Mutations in a nanobody designed against Listeria prophage P1 protein 11

The target was prophage P1 protein 11, a phage transcription regulator from Listeria.

Target sequence: MNDHELIFERLYFLLRERNLTMNRLATLSGLRQSTLSSLEARPTGVPKADTIRLICQALEISVHEFLDFPPYNEVER

Starting nanobody, numbered sequentially rather than by an antibody scheme: EVQLVESGGGLVQPGGSLRLSCAASGRIVSILEMGWYRQAPGKGRELVAGIGPATGLKGYADSVKGRFTISRDNAKNTLYLQMNSLRPEDTAVYYCAFRLFGQFSDDPDDYIYWGQGTLVTVSS

Modelled complex:
Amino acid sequence: MNDHELIFERLYFLLRERNLTMNRLATLSGLRQSTLSSLEARPTGVPKADTIRLICQALEISVHEFLDFPPYNEVER
Amino acid sequence: EVQLVESGGGLVQPGGSLRLSCAASGRIVSILEMGWYRQAPGKGRELVAGIGPATGLKGYADSVKGRFTISRDNAKNTLYLQMNSLRPEDTAVYYCAFRLFGQFSDDPDDYIYWGQGTLVTVSS
């Protein structure tokens, strides 16, 4: 698994929990749909911190909550 | 080229249990979600449970929480749905679906594989 898979799986599940479409997320976050779709299409695409912040603002959660799953909520040794 | 085949459906009395399996064949890459859907007679297809293959995150429809458990066996490329405490309203054709990356594209339905379905009937 890689960060691309982890981040987009998390995003998809959060959208489904809220009954939000991709278009609605883009509107709420002020991001272009093409920005999100291009990141998803690239096998190494990971949103930058500012993109994650805007997504989280739209979802009404903190960046901490967005990343609150393994491995991001753990310290690897 | 990817084919999903469900099994494990059947007739069961209320309060009973069934375990559905979904065997995947073909080359399967870039899976975003493995899920179970159901369609009762005269109704639309609805999500029952989903699991994220990279994260292990699980989601359930409210109507099945605490009764159904989704799981997978990566070694066999198989998705499971354990259904306990079955009720007549659980009667439906159950489908497995593998959603690929592409869900944020213009044509997200081109990135979903569906199984043929397996009938579950809960009746006394």

All structures and binding outcomes described here came from computation, not experiment.

With glycine 52 to alanine, leucine 57 to valine and phenylalanine 104 to tyrosine introduced into the binder, predicted affinity fell far below that of the starting design. Originally, Leu57 had rested against target Arg10 and Phe13, and Phe104 against target Met22, Ser37 and Glu40. The variant could not be placed reliably on the target, leaving the cause unresolved.

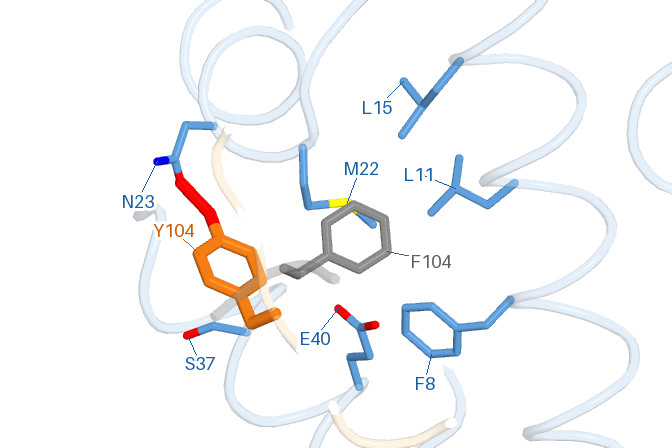
Phenylalanine 104 to tyrosine, with the old side chain gray, the new one orange and target residues, including Met22, Ser37 and Glu40, blue. In every panel, a dashed line is a polar contact in that particular model; a bond that most other predictions lack is treated as absent in the text.

According to the model, arginine 99 to lysine, phenylalanine 101 to leucine and glutamine 103 to glutamate likely diminished binding greatly. Arg99 had hydrogen-bonded to target Tyr12, and Phe101 had covered target His4, Glu5, Phe8 and Glu40. No dependable complex emerged, but a glutamate at position 103 may have been repelled by target Glu40.

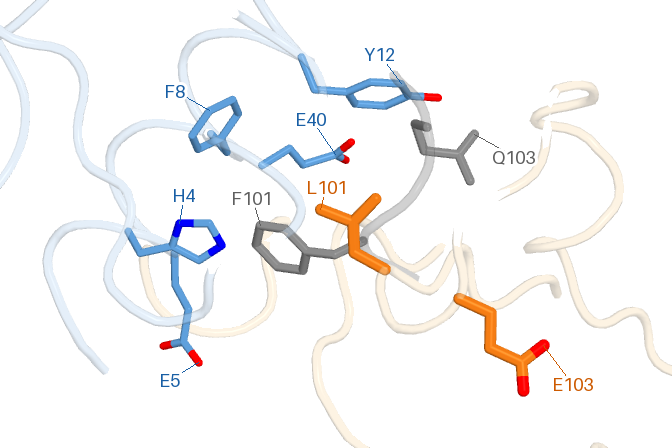
Phenylalanine 101 to leucine and glutamine 103 to glutamate, overlaid on the earlier pose near target Phe8, Tyr12 and Glu40.

Following leucine 57 to glutamine, lysine 58 to isoleucine and phenylalanine 104 to leucine, the binder was predicted to bind much more weakly. Gln57 stayed against target Phe13 and hydrogen-bonded to Arg10. Leu104, however, only grazed target Ala41, and the backbone bonds from binder positions 103 and 104 to target Glu40 disappeared, suggesting that the ring had anchored this part of the CDR3 loop.

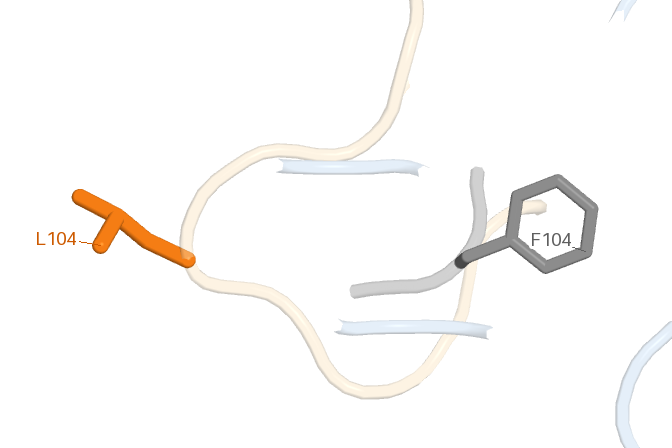
Phenylalanine 104 to leucine, with the old binder overlaid on the new pose and no target residue near enough to draw.

The variant combining glycine 52 to phenylalanine, glycine 59 to glutamine and glutamine 103 to glycine showed improved predicted binding. Where the glycines had scarcely reached the target, Phe52 now lay against its Glu9, Tyr12 and Phe13, and Gln59 hydrogen-bonded to its Arg16 and the backbone of its Phe13. Gly103 gave up contact with target Tyr12 and the bond to Glu40. Filling the space beside the target's aromatic rings plausibly outweighed that loss, although no mutation was tested alone. This became the best design so far and the basis for the next variant.

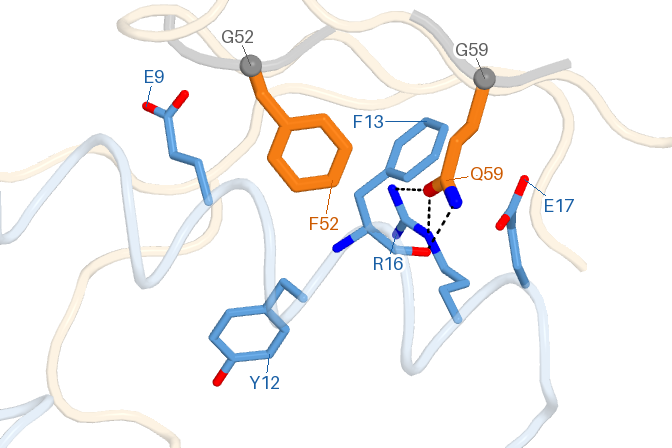
Glycine 52 to phenylalanine and glycine 59 to glutamine, with target Glu9, Tyr12, Phe13 and Arg16.

As for leucine 32 to alanine, lysine 58 to leucine and phenylalanine 101 to glutamate, the binder ended up binding far worse in the model. It had no credible placement. Alanine probably sacrificed the packing of Leu32 against target Glu9 and Tyr12, while Glu101 would have brought negative charge toward target Glu5 and Glu40.

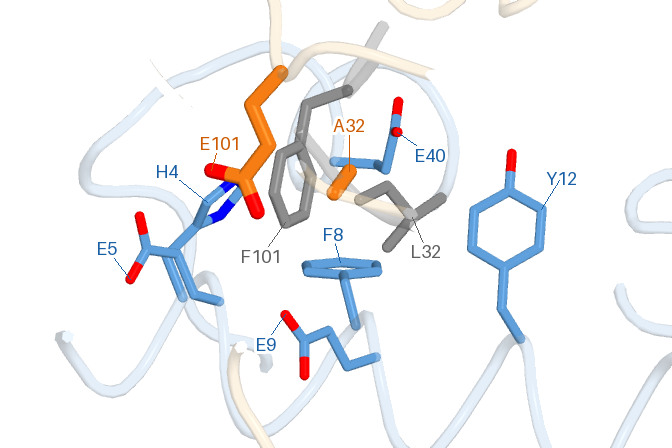
Phenylalanine 101 to glutamate and leucine 32 to alanine, overlaid on the earlier pose near target Glu5, Glu9, Tyr12 and Glu40.

With leucine 32 to valine, alanine 54 to isoleucine and serine 105 to leucine, predicted binding suffered severely. Val32 kept its neighbors, Ile54 extended its packing to target Leu6 and Glu9, and Leu105 reached target Met22. Binder Tyr37 and Gln59, however, lost their hydrogen bonds to target Arg16. The added hydrophobic contact may have come at the cost of fit elsewhere.

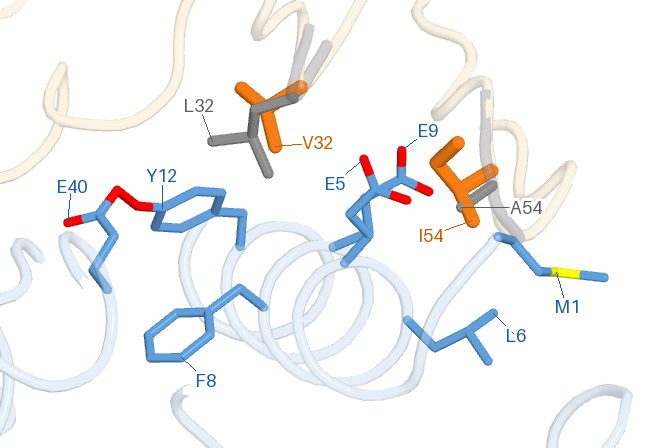
Alanine 54 to isoleucine and leucine 32 to valine, with target Met1, Glu5, Leu6, Glu9 and Tyr12.

With threonine 55 to serine, phenylalanine 101 to arginine and isoleucine 112 to alanine introduced, predicted affinity rose. Arg101 exchanged the ring's broad packing for salt bridges with target Glu5 and Glu9. Ser55 preserved threonine's hydrogen bonds to target Glu9, and position 112 had no lasting contact before or after. Binder Phe104 also shifted onto target Asn23 and Leu36, and binder Asp106 gained a bond to that asparagine. Charge pairing was a likely contributor, though it was not isolated. All three mutations were carried forward.

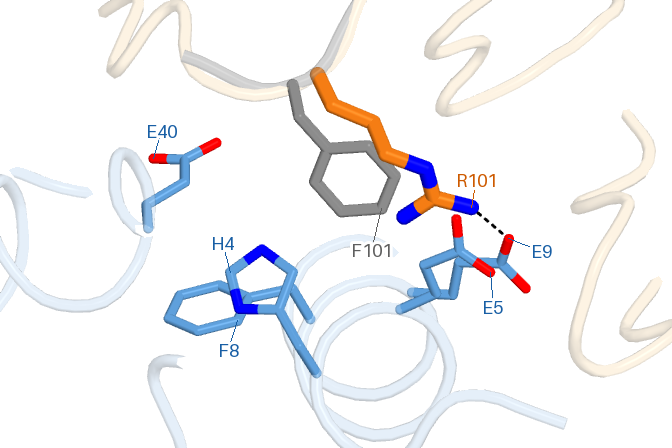
Phenylalanine 101 to arginine, with target His4, Glu5, Phe8, Glu9 and Glu40.

The model indicated that phenylalanine 52 to isoleucine, glycine 56 to leucine and arginine 99 to proline likely diminished binding sharply relative to the new best design so far. The complex was too uncertain to interpret. Removing the ring beside target Tyr12 and Phe13, crowding position 56 or constraining the backbone with proline could each have contributed.

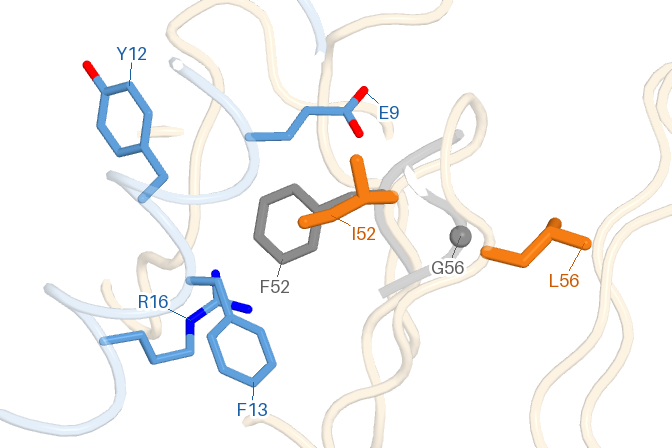
Phenylalanine 52 to isoleucine and glycine 56 to leucine, overlaid on the earlier pose near target Glu9, Tyr12 and Phe13.

Following phenylalanine 52 to isoleucine, glycine 102 to aspartate and glycine 103 to tyrosine, the binder was expected to bind far more weakly. Its position was again undetermined. Both glycines had lain close to target Glu40, where an acidic or bulky replacement may have compounded the loss of binder Phe52.

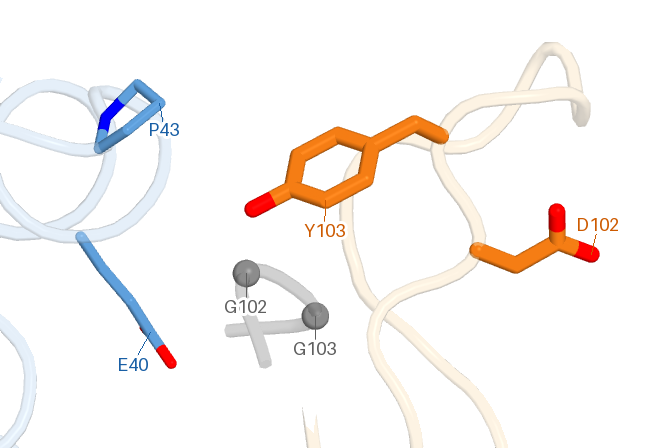
Glycine 103 to tyrosine and glycine 102 to aspartate, overlaid on the earlier pose near target Glu40 and Pro43.

The variant carrying phenylalanine 52 to leucine, glycine 103 to isoleucine and aspartate 106 to histidine showed reduced predicted binding. Leu52 touched the same residues as the ring had, and Ile103 added packing against target Tyr12 and Met22 and a backbone bond to Glu40. His106 lost the aspartate's hold on target Thr21 and Asn23, and binder Phe104 also left that asparagine. These mixed changes did not clearly explain the decline.

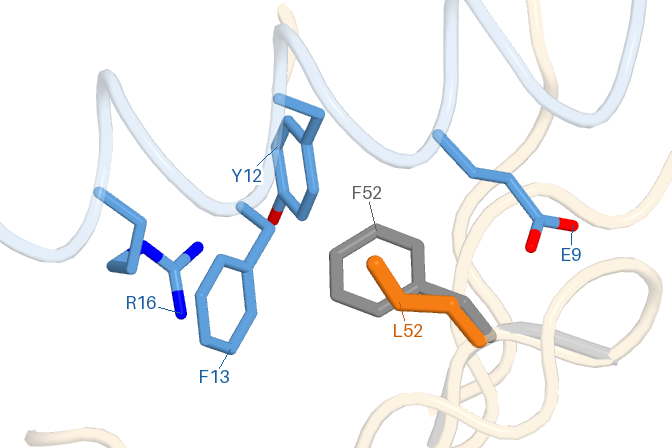
Phenylalanine 52 to leucine, with target Glu9, Tyr12, Phe13 and Arg16.

As for isoleucine 31 to threonine, phenylalanine 52 to valine and alanine 54 to glycine, the binder ended up with much worse computed binding. No trustworthy arrangement was found. Ile31 had made no stable contact and Ala54 had bonded to target Glu9 through its backbone, so the smaller side chain at position 52 was the likeliest cause.

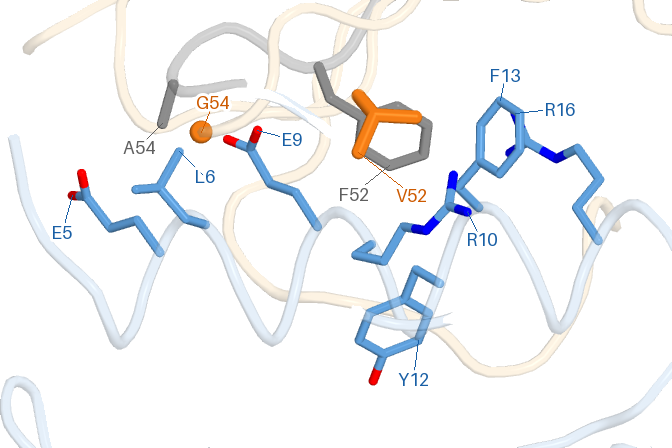
Phenylalanine 52 to valine and alanine 54 to glycine, overlaid on the earlier pose near target Glu5, Glu9, Tyr12 and Phe13.

In the case of phenylalanine 52 to asparagine, arginine 99 to tyrosine and glycine 103 to isoleucine, modelled binding suffered heavily. The variant lacked a well-defined binding mode. Replacing Arg99 removed a positive charge near target Arg16, but any relief was apparently outweighed, perhaps because the small, polar Asn52 poorly matched target Tyr12 and Phe13.

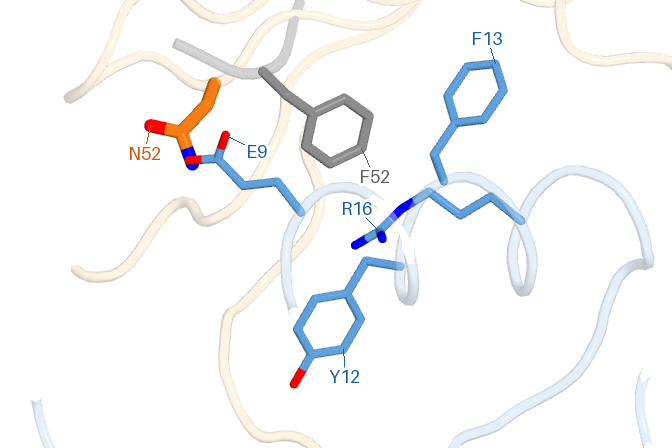
Phenylalanine 52 to asparagine, with target Glu9, Tyr12, Phe13 and Arg16.

With serine 55 to asparagine, leucine 57 to tryptophan and arginine 101 to tyrosine introduced, predicted affinity fell steeply. Asn55 retained the hydrogen bonds to target Glu9, and Trp57 reached target Phe69 as well as Arg10 and Phe13. Tyr101 lay against target Glu40, and the salt bridges to Glu5 and Glu9 were gone. Extra packing seemingly could not replace that charge pairing.

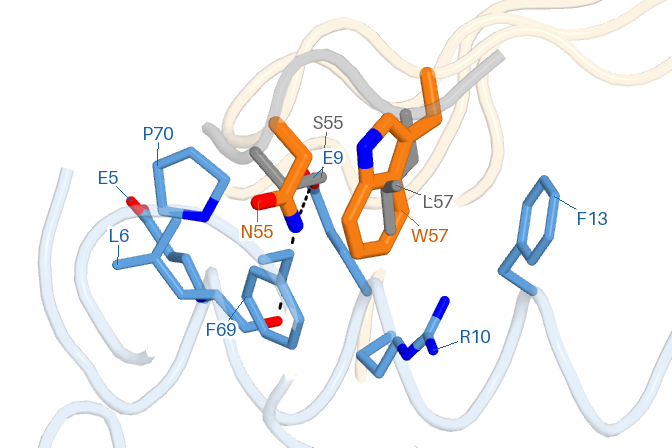
Serine 55 to asparagine and leucine 57 to tryptophan, with target Leu6, Glu9, Arg10, Phe13 and Phe69.

By the model's account, phenylalanine 52 to leucine, glycine 103 to asparagine and tyrosine 111 to leucine likely diminished binding by a wide margin. The mutations removed both the ring at position 52 and the tyrosine that had hydrogen-bonded to target Arg16. Without a reliable structure, their effects could not be separated.

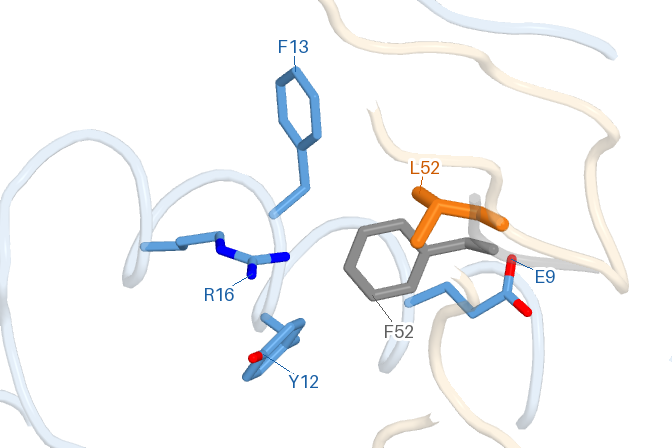
Phenylalanine 52 to leucine beside target Glu9, Tyr12, Phe13 and Arg16.

Following glycine 56 to serine, arginine 101 to leucine and aspartate 106 to phenylalanine, the binder was predicted to bind far more weakly. Position 56 remained marginal, while Phe106 left target Thr21 and Asn23 for Tyr12, Leu15 and Arg16. Leu101 merely brushed the target and could form no salt bridges, again suggesting that new hydrophobic contact did not compensate for the arginine.

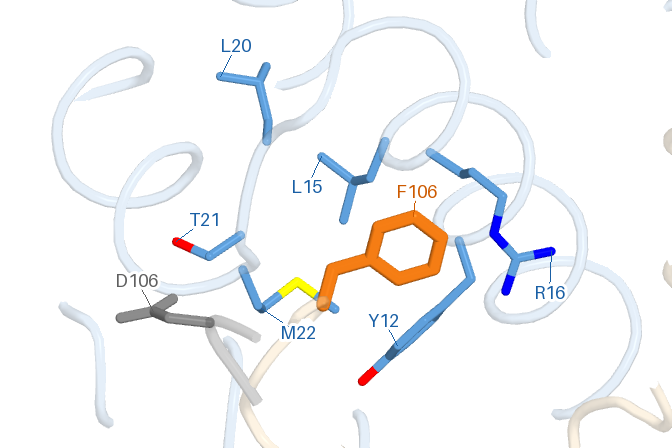
Aspartate 106 to phenylalanine, with the old binder overlaid on the new pose near target Tyr12, Leu15 and Arg16.

The variant combining leucine 100 to lysine, serine 105 to glycine and aspartate 106 to glutamine showed improved predicted binding. The contacts did not explain this: Lys100 and Gln106 had no persistent partner, Gly105 only skimmed target Asn23, and the aspartate's bonds to that residue were lost, as was the bond from binder Tyr111 to target Arg16. A more flexible, more positive loop may have suited the nearby acidic surface. The variant became the best design so far.

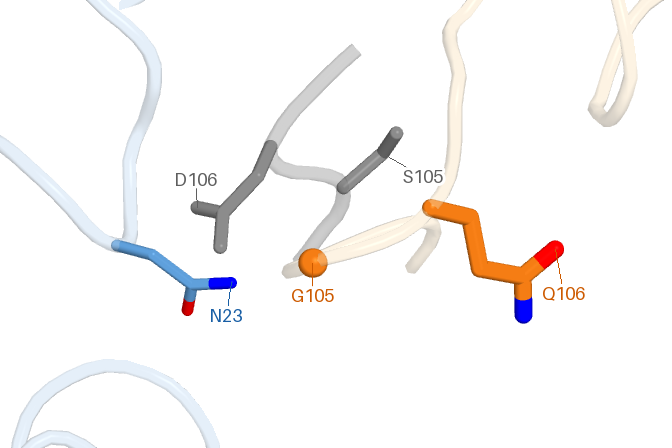
Aspartate 106 to glutamine and serine 105 to glycine, with the old binder overlaid on the new pose near target Asn23.

As for glutamine 59 to tryptophan, arginine 101 to glutamate and phenylalanine 104 to leucine, the binder ended up with far worse predicted binding. Trp59 kept its packing but lost the bond to the backbone of target Phe13. Glu101 replaced the salt bridges with a like charge beside target Glu5. Leu104 still met target Met22 and Ser37 but no longer reached Asn23, Gln33 or Leu36. Each change was plausibly harmful.

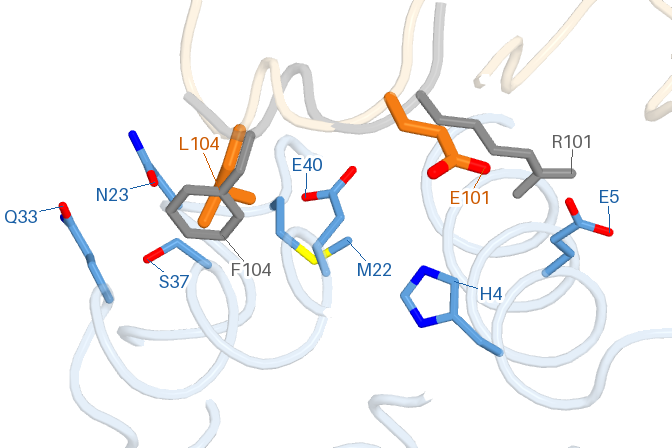
Phenylalanine 104 to leucine and arginine 101 to glutamate, with target Glu5, Met22, Asn23, Gln33 and Ser37.

With phenylalanine 52 to proline, arginine 99 to asparagine and phenylalanine 104 to histidine, computed binding suffered greatly. The model settled on no convincing complex, possibly because the variant had lost both phenyl rings, one facing target Tyr12 and Phe13 and the other facing target Met22 and Leu36.

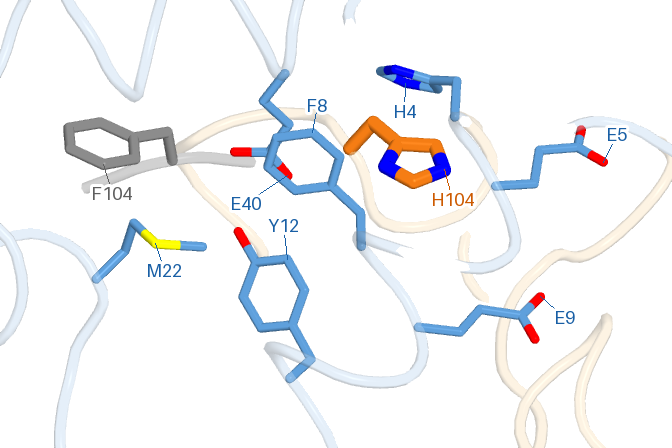
Phenylalanine 104 to histidine, overlaid on the earlier pose near target Phe8, Tyr12, Met22 and Glu40.

The best design overall was the variant that introduced Lys100, Gly105 and Gln106, having inherited Phe52, Gln59 and Gly103 and then Ser55, Arg101 and Ala112. It was predicted to bind far better than the starting nanobody, with a confidently modelled interface.

Final sequence: EVQLVESGGGLVQPGGSLRLSCAASGRIVSILEMGWYRQAPGKGRELVAGIFPASGLKQYADSVKGRFTISRDNAKNTLYLQMNSLRPEDTAVYYCAFRKRGGFGQDPDDYAYWGQGTLVTVSS

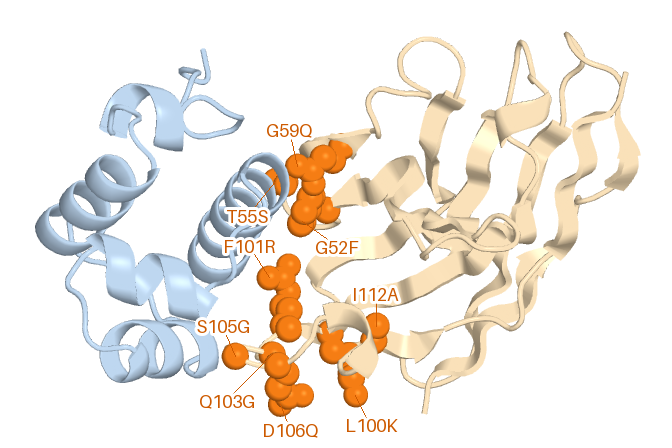
The whole final complex, with the target pale blue, the binder pale orange and side chains that differ from the start as orange spheres.

Because mutations were always made in groups, the preferences at individual positions remained inferences. The predictions favored a binder that covered the target's helical face from Glu5 to Arg16 with matching chemistry. At the acidic end, this meant a positive Arg101 pairing with target Glu5 and Glu9, while a small hydroxyl-bearing residue at binder position 55 and the backbone of Ala54 also bonded to target Glu9. In the middle, it meant an aromatic Phe52, flanked by hydrophobic Leu32 and Leu57, against target Tyr12 and Phe13, with Gln59 bonding to the target backbone. At target Arg16, binder Glu33 supplied a salt bridge, Tyr37 a hydrogen bond and Leu47 packing. On the adjoining patch around target Met22, Leu36 and Ser37, the predictions favored Phe104 in a glycine-rich loop, with the backbone of Gly102 bonded to target Glu40.

The predictions disfavored variants that replaced Phe52 with a nonaromatic residue, altered Phe104, exchanged Arg101 for a neutral residue or put acidic side chains at binder positions 101 to 103. Every variant that replaced Arg99 also fared poorly, despite its proximity to target Arg16. Added hydrophobic bulk was not favored when salt bridges or hydrogen bonds along the target helix were lost with it.